# Shaping a nanobody against NrdH-redoxin

The surface of NrdH-redoxin that this nanobody covers is a short beta strand with its neighbouring loops and helices. The strand offers backbone groups for hydrogen bonding, and around it lie both hydrophobic and polar side chains.

Target sequence: MSVTIYTTPTCQYCKMAKQYFQENNIDYTEYDVSENEEKRSEMVEKSGQMGVPVIDVEGQLIVGFDKSVVAEALESSEQTGEAEKQAEEQSASGESKAA

Starting nanobody: QVQLVESGGGLVQAGGSLRLSCAASGLTSSDYSTAWFRRAPGKEREFVAAISLSGGRTYYADSVKGRFTISRDHAKNTVSLQMNSLRPEDTAVYYCAAGRFIDVYRPYREENYKYWGQGTRVTVSA

Folding the sequences together gives this model.
């Protein structure tokens, strides 16, 4: 299970999200986007906006923190992952923005 | 490419029900949030309902809470809007929209949604 959270040091909702992960023994990777320009650009590219937190649960992108939304994403990720692998194989690399 | 096609619009008497469907094609996964918006004649488009990528979290405009239900069928790649207890003020063109994320604070913002359907007309007569 892959959980990524984009944060800043002063973000209260980010602190709440991390506390939720810790209380529920959810492993996560944190990127502090106030210090890491590459990860800030990555967050903006994925979410289309600059606010934190941004939480990525196995490709399910969530802007903001709502524990019921995060919990649902965690439960669904095992069921969705196999379908995404097949769908990605058929469509993702065939579309080009260059056109 | 993602394409959204709405269906299920029509004419109905006040108090009646309609079920709108949004069929998506070109989606590679269930990683899109989906929302319904509507535009009454001469008015700005307004938020109706949204459903999270996984389908477990839903959001509704206050004016439709308790009357409308949004739901997702992952197997068919469709999202439905069940509209009960319809009122003349529900008359509008209803648009399906999809985005790559769910904003848990502001699901109602049109800017969250990259893809839009052509709309389906709903008319509720007195």
């Amino acid at each position: 299970m892959s959980v990524t959270i984009y944060t800043t040091p002063t973000c209260q909702y980010c602190k709440m999200a991390k506390q939720y992960f810790q209380e529920n023994n959810i492993d996560y990777t944190e990127y502090d986007v106030s210090e890491n320009e590459e990860k800030r650009s990555e967050m903006v590219e994925k979410s289309g906006q600059m606010g934190v937190p941004v939480i990525d649960v196995e490709g399910q992108l969530i802007v903001g923190f709502d524990k019921s939304v995060v919990a649902e994403a965690l439960e669904s990720s095992e069921q969705t992952g196999e379908a995404e692998k097949q769908a990605e194989e058929q469509s993702a690399s065939g579309e080009s923005k260059a056109a | 490419q993602v394409q959204l096609v709405e269906s299920g619009g029509g004419l109905v008497q006040a108090g009646g029900s309609l079920r709108l469907s949004c069929a998506a094609s070109g989606l590679t996964s269930s990683d899109y949030s989906t929302a319904w918006f509507r535009r009454a004649p001469g008015k700005e488009r307004e938020f109706v309902a949204a459903i999270s990528l996984s389908g477990g979290r839903t959001y509704y405009a206050d004016s439709v809470k308790g009357r409308f239900t949004i739901s997702r069928d992952h197997a068919k790649n469709t999202v439905s809007l069940q509209m009960n207890s319809l009122r003349p003020e529900d008359t509008a063109v209803y648009y399906c929209a999809a985005g790559r994320f769910i904003d848990v604070y502001r699901p109602y913002r049109e800017e969250n949604y990259k893809y839009w359907g052509q709309g389906t007309r709903v008319t509720v007569s007195a």

Residues are numbered sequentially along each chain, not by an antibody scheme. All structures and effects on binding described here are computed, not measured.

In the starting design, the binder's CDR3 loop runs along the strand, with Ile102 and Val104 making backbone hydrogen bonds to the target's Leu61 to Val63 segment. In CDR2, Leu53 rests on target Gln60, Ser54 meets target Glu72, and Arg57 forms a salt bridge with target Asp66. Each trial mutates the best design so far and is compared with it.

## CDR3 and the loop after the target strand

Trial 1, D31L + Y105D, is predicted to be very damaging. Binder Asp31, in CDR1, has no stable contact beforehand, whereas Tyr105 lies against target Tyr13 and Gly64 and hydrogen bonds to the backbone of target Phe65. Aspartate replaces that broad ring with a short, charged group, a plausible cause of the loss. However, the variant has no reliable pose, and the two mutations are not separated.

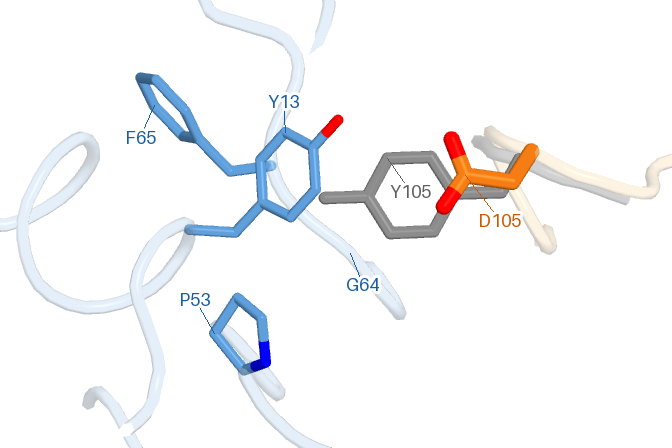
Y105D laid onto the earlier pose, with the old side chain in gray, the new one in orange, and target Tyr13, Pro53, Gly64 and Phe65 in blue. Throughout, dashed lines are the polar contacts of just the one model drawn; the discussion ignores those that don't recur across predictions.

With T28F + Y105L, trial 2 is much less likely to bind, by the model. Binder Thr28 starts with no lasting target partner. At binder position 105, leucine keeps some hydrophobic bulk but lacks tyrosine's flat ring and hydroxyl. Hydrophobicity alone may be insufficient beside target Tyr13, though the new pose is uncertain and T28F could contribute.

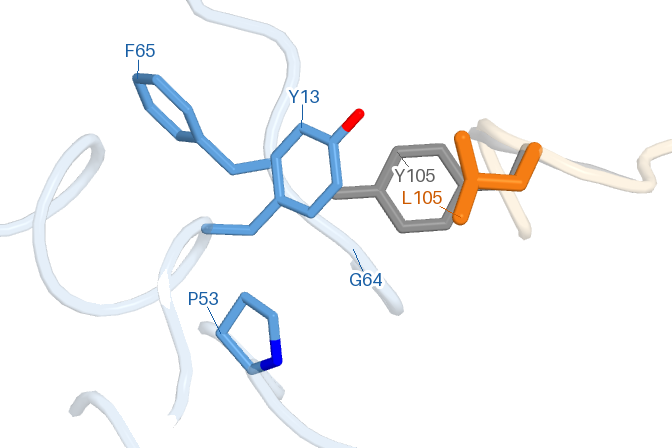
Y105L laid onto the earlier pose, beside target Tyr13, Pro53, Gly64 and Phe65.

Trial 3 makes the single CDR3 mutation N112Y, which is predicted to impair binding. The binder's asparagine has no regular contact with the target, and the variant bearing the larger tyrosine cannot be placed with confidence. The contacts do not explain this result.

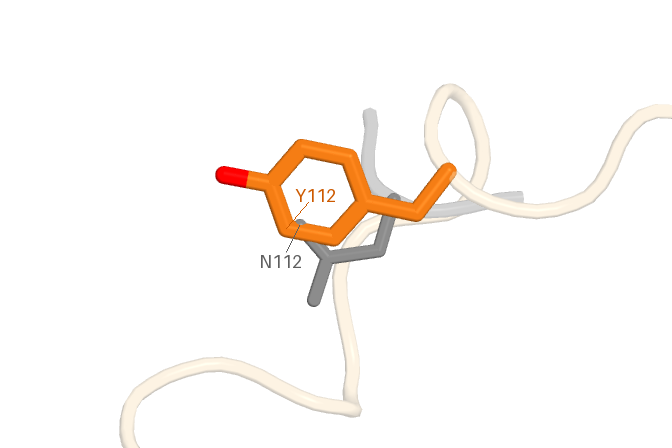
N112Y, with no target residue near enough to be drawn.

In trial 4, T28S + Y105D, the modelled interaction gets much weaker. Serine is a modest change at binder position 28, while aspartate again removes the ring that meets target Tyr13 and Gly64. No dependable pose emerges. The replacement of binder Tyr105 is common to three large losses, which suggests that it matters, although none of these trials isolates it.

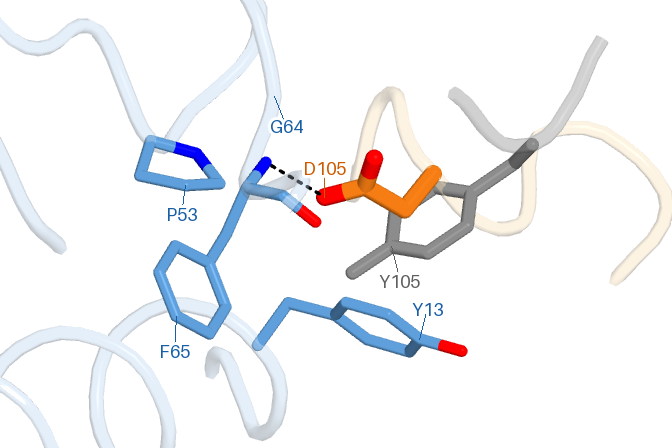
Y105D near target Tyr13, Pro53, Gly64 and Phe65.

V104L, in trial 5, is predicted to be very harmful. Binder Val104 pairs its backbone with target Val63 and nestles among target Gly64, Phe65, Asp66 and Val69. Leucine is longer and branches farther from the backbone, so it may fit this space poorly and disturb the pairing, though its own contacts cannot be assigned reliably. The starting nanobody remains the best design so far.

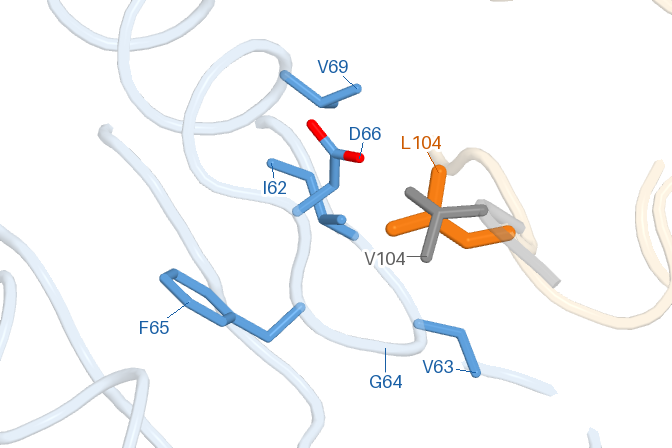
V104L among target Ile62, Val63, Gly64, Phe65, Asp66 and Val69.

## Along the target strand

Trial 6 introduces F101I and is predicted to improve binding. Binder Phe101 touches target Ser47, Leu61 and Val63; isoleucine keeps Ser47 and Leu61, and the pose shifts. Binder Asp31 now hydrogen bonds to target Ser76, while binder Leu53 gains a backbone hydrogen bond to target Glu72 and contact with Ala73. In exchange, binder Ile102 leaves target Ile62, and binder Tyr105 loses its bond to target Phe65. The smaller side chain may let the nanobody settle toward the helix bearing Glu72. F101I is carried forward.

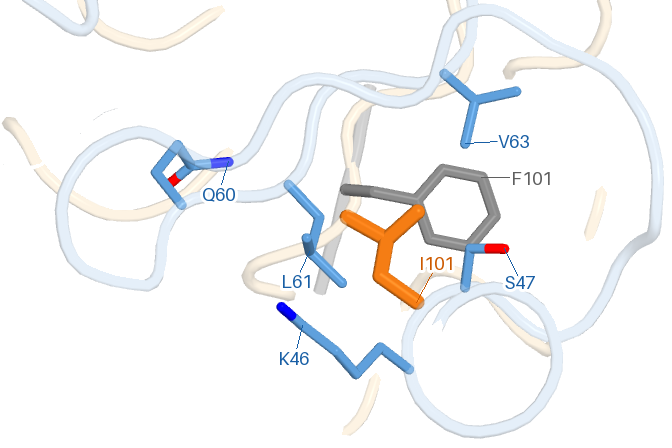
F101I beside target Lys46, Ser47, Gln60, Leu61 and Val63.

The modelled interaction gets weaker with V104I in trial 7. Isoleucine preserves the backbone bond to target Val63 and adds contact with target Ile62 and Phe65, but loses Val69. As the pose moves, binder Arg100 comes to rest on target Gln60 and binder Leu53 leaves it. Both leucine and isoleucine exceed valine by just one carbon, so this site seems to have little room to spare.

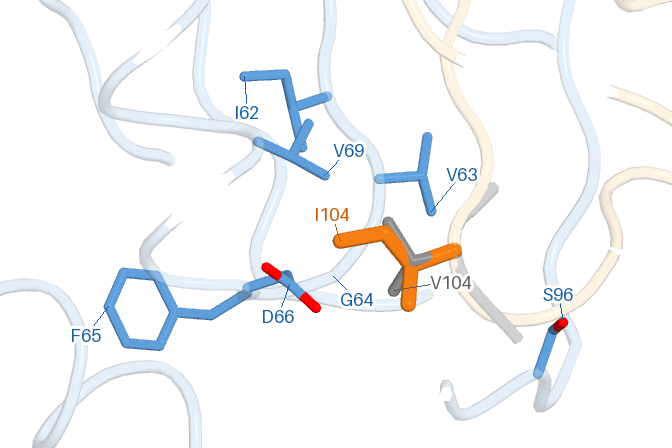
V104I surrounded by target Ile62, Val63, Gly64, Phe65, Asp66 and Val69.

Trial 8, L53R, is predicted to impair binding severely. Binder Leu53 spans the target's strand and helix, touching Gln60, Glu72 and Ala73. Arginine adds a hydrogen bond to Gln60 but gives up the helix contacts, including the backbone bond to Glu72. The bond from binder Asp31 to target Ser76 also disappears. A new polar contact is apparently poor compensation for a hydrophobic side chain that bridges both surfaces.

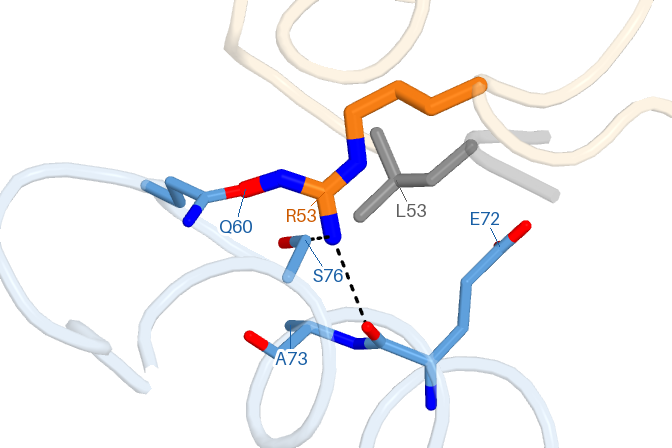
L53R with target Gln60, Glu72, Ala73 and Ser76.

I102F makes the nanobody of trial 9 less likely to bind, by the model. Both binder residues pair with the backbone of target Leu61 and Val63, and both lean on target Val69. The aromatic ring may fit less comfortably, but the unchanged contacts offer no explanation.

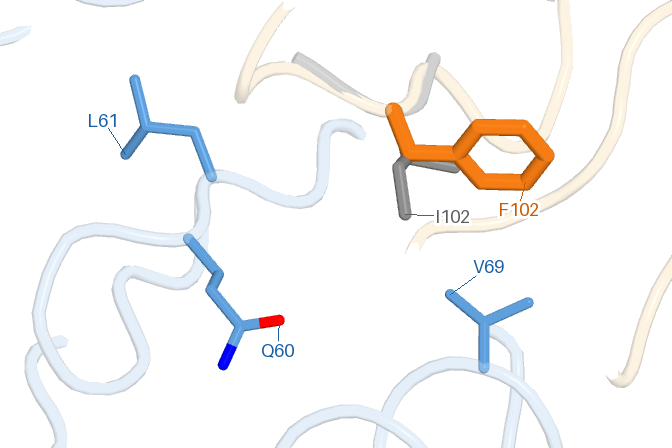
I102F next to target Gln60, Leu61 and Val69.

Trial 10 combines R100K + R109Y and is predicted to be highly damaging. Beforehand, binder Arg100 pairs its backbone with target Leu61, and binder Arg109 hydrogen bonds to the backbone of target Gly48. Lysine retains the charge and could in principle keep a backbone bond, so tyrosine is the greater chemical departure. Without a trustworthy pose, however, neither mutation can be singled out.

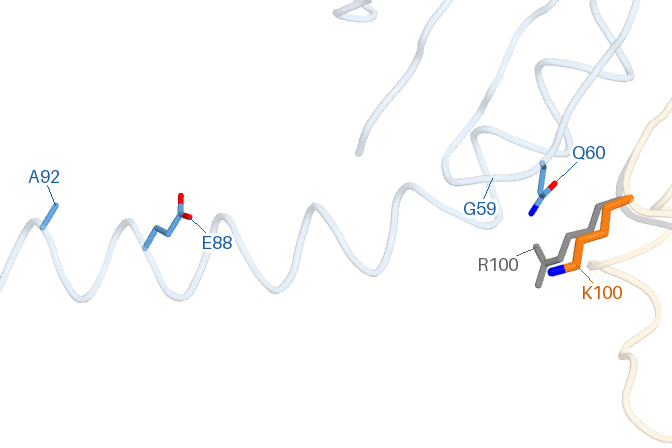
R100K near target Gly59, Gln60, Glu88 and Ala92.

## Around target Val69 and Glu72

In trial 11, the CDR2 mutation Y59W is predicted to be advantageous. Tyrosine and tryptophan each only graze target Val69, and binder Arg57 loses some packing against target Asp66. The broader indole might shield the edge of the interface better, but the contacts show no clear reason for the gain. The best design so far now carries F101I + Y59W.

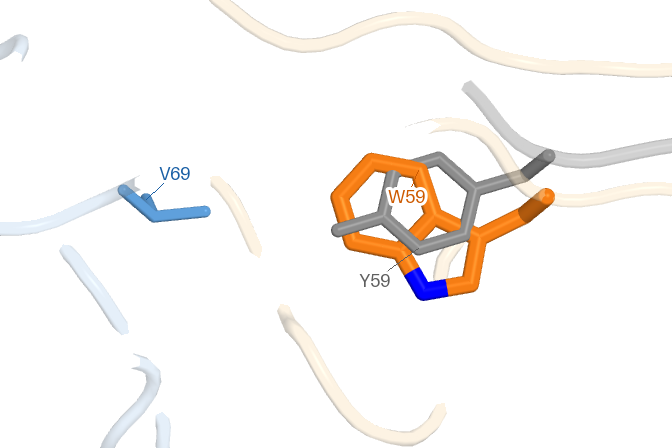
Y59W beside target Val69.

Trial 12, S52T, is predicted to be harmful. Threonine keeps the hydrogen bond that binder Ser52 makes to target Glu72. Nearby, however, binder Leu53 stops resting on target Glu72 and Ala73, and binder Asp31 loses target Ser76. The added methyl group may hinder the close approach of CDR2, so a conservative mutation needs to be judged by its neighbours' contacts too.

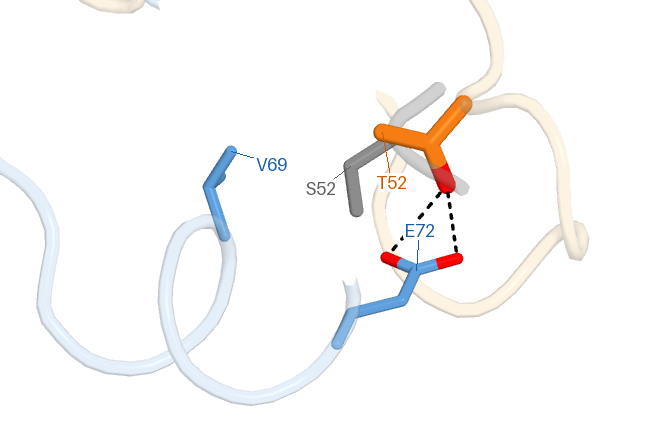
S52T with target Val69 and Glu72.

For D31Q + I102L in trial 13, the modelled interaction gets weaker. Binder Asp31 has a hydrogen bond to target Ser76, whereas glutamine merely brushes target Gln60. Leucine at binder position 102 retains the strand pairing and the contact with target Val69, while binder Leu53 loses its packing against target Glu72. Either looser contact with the helix or the altered branching at 102 could be responsible.

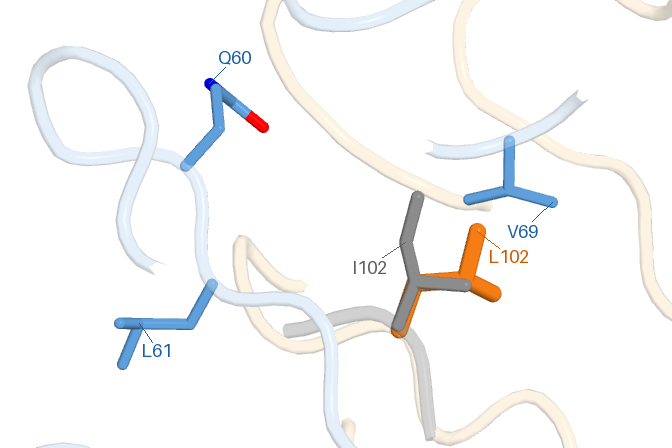
I102L alongside target Gln60, Leu61 and Val69.

## The flanks of the site

Trial 14, W59F + I101Y, is far less likely to bind, by the model. At binder position 59, phenylalanine loses the light touch on target Val69. Binder Tyr101 keeps target Ser47 and Leu61, reaches Val63 and hydrogen bonds to the Ser47 backbone. Yet the pose shifts, breaking the bonds from binder Ser30 and Asp31 to target Ser76 and from binder Ser52 to target Glu72. This resembles trial 6 in reverse and suggests that a ring at 101 draws the nanobody off the helix, although W59F may share the blame.

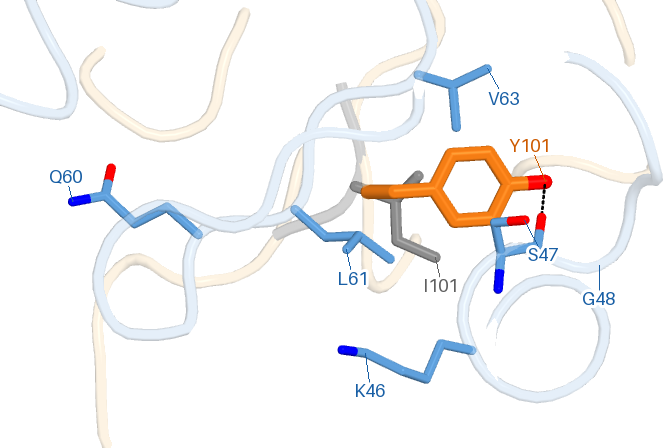
I101Y among target Lys46, Ser47, Gly48, Gln60, Leu61 and Val63.

R109G, in trial 15, is predicted to impair binding greatly. Binder Arg109 hydrogen bonds to the backbone of target Gly48 and lies against Gln49, and glycine does neither. The pose moves, and binder Arg106 also loses its hydrogen bond to target Gln49. The long arginine probably anchors this side of CDR3, while glycine may make the loop more flexible. An anchoring role also fits trial 10, where tyrosine replaces it.

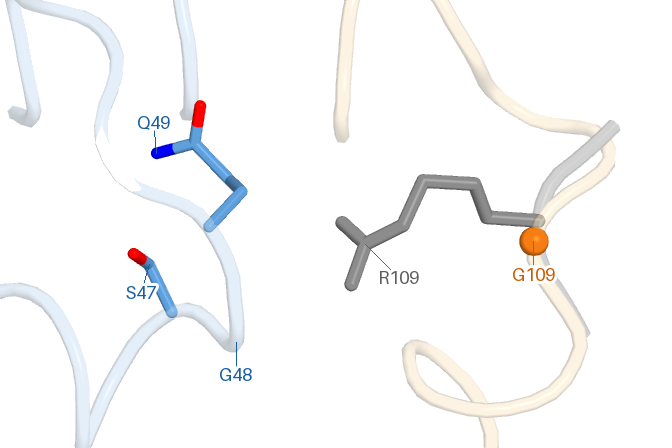
R109G opposite target Ser47, Gly48 and Gln49.

Trial 16 pairs S54R + N112Y and is predicted to be helpful. At binder position 54, arginine gives up serine's side-chain hydrogen bond to target Glu72 but keeps the backbone bond and packing there. Its length and positive charge add a salt bridge with target Glu75 and a hydrogen bond to Gln79. Binder Tyr112 skims target Ser47, Gln49 and Val63, where asparagine has no stable contact. Meanwhile, binder Asp31 loses its bond to target Ser76, and binder Arg109 no longer lies against target Gln49.

The new helix contacts are a plausible source of the gain, since N112Y alone is predicted to be harmful in the starting design. S54R is not tested by itself, however, so the credit belongs to the pair, and both are kept.

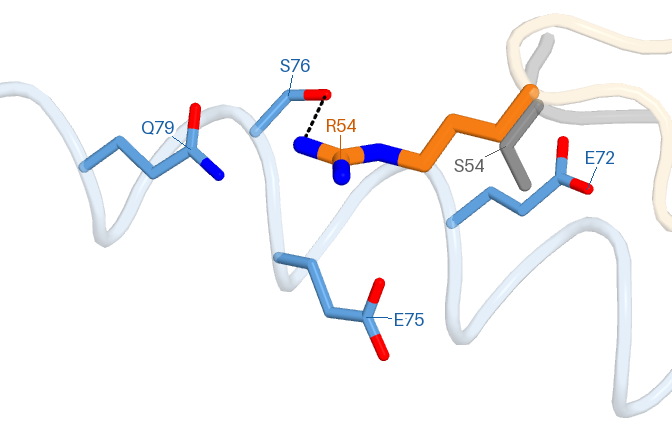
S54R with target Glu72, Glu75, Ser76 and Gln79.

## The whole interface

The best design overall carries S54R + Y59W + F101I + N112Y. By the model, it is much more likely to bind than the starting nanobody, and its interface is predicted with confidence.

Final sequence: QVQLVESGGGLVQAGGSLRLSCAASGLTSSDYSTAWFRRAPGKEREFVAAISLRGGRTWYADSVKGRFTISRDHAKNTVSLQMNSLRPEDTAVYYCAAGRIIDVYRPYREEYYKYWGQGTRVTVSA

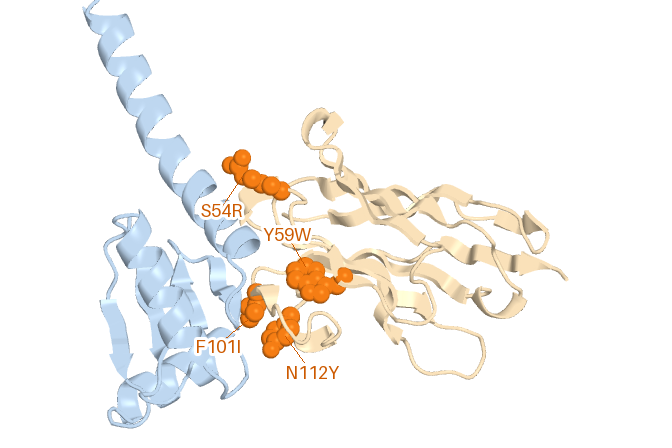
The final complex, with the target in pale blue, the binder in pale orange, and side chains that differ from the start as orange spheres.

The predictions favor a CDR3 that pairs its backbone with target Leu61 and Val63 and carries compact, beta-branched side chains: Ile101, Ile102 and Val104. Beside them, they favor keeping binder Tyr105 against target Tyr13 and Gly64, and a long hydrogen-bond donor at binder position 109. The case for Arg109 rests on the earlier variants, since binder Arg106 makes the clear contact with target Gln49 in the final pose.

In CDR2, they favor a small hydroxyl at 52 for target Glu72 and a hydrophobic leucine at 53 between target Gln60 and Ala73. Binder arginines at 54 and 57 complement target Glu75 and Asp66, and binder Trp59 rests on target Val69 in the final design.

The changes to avoid, according to these predictions, are aromatic rings at binder positions 101 and 102, extra bulk at 52 or 104, arginine at 53, and removal of Tyr105 or Arg109. The favored side chains are those that appear to let the nanobody hold the strand and the adjacent helix together.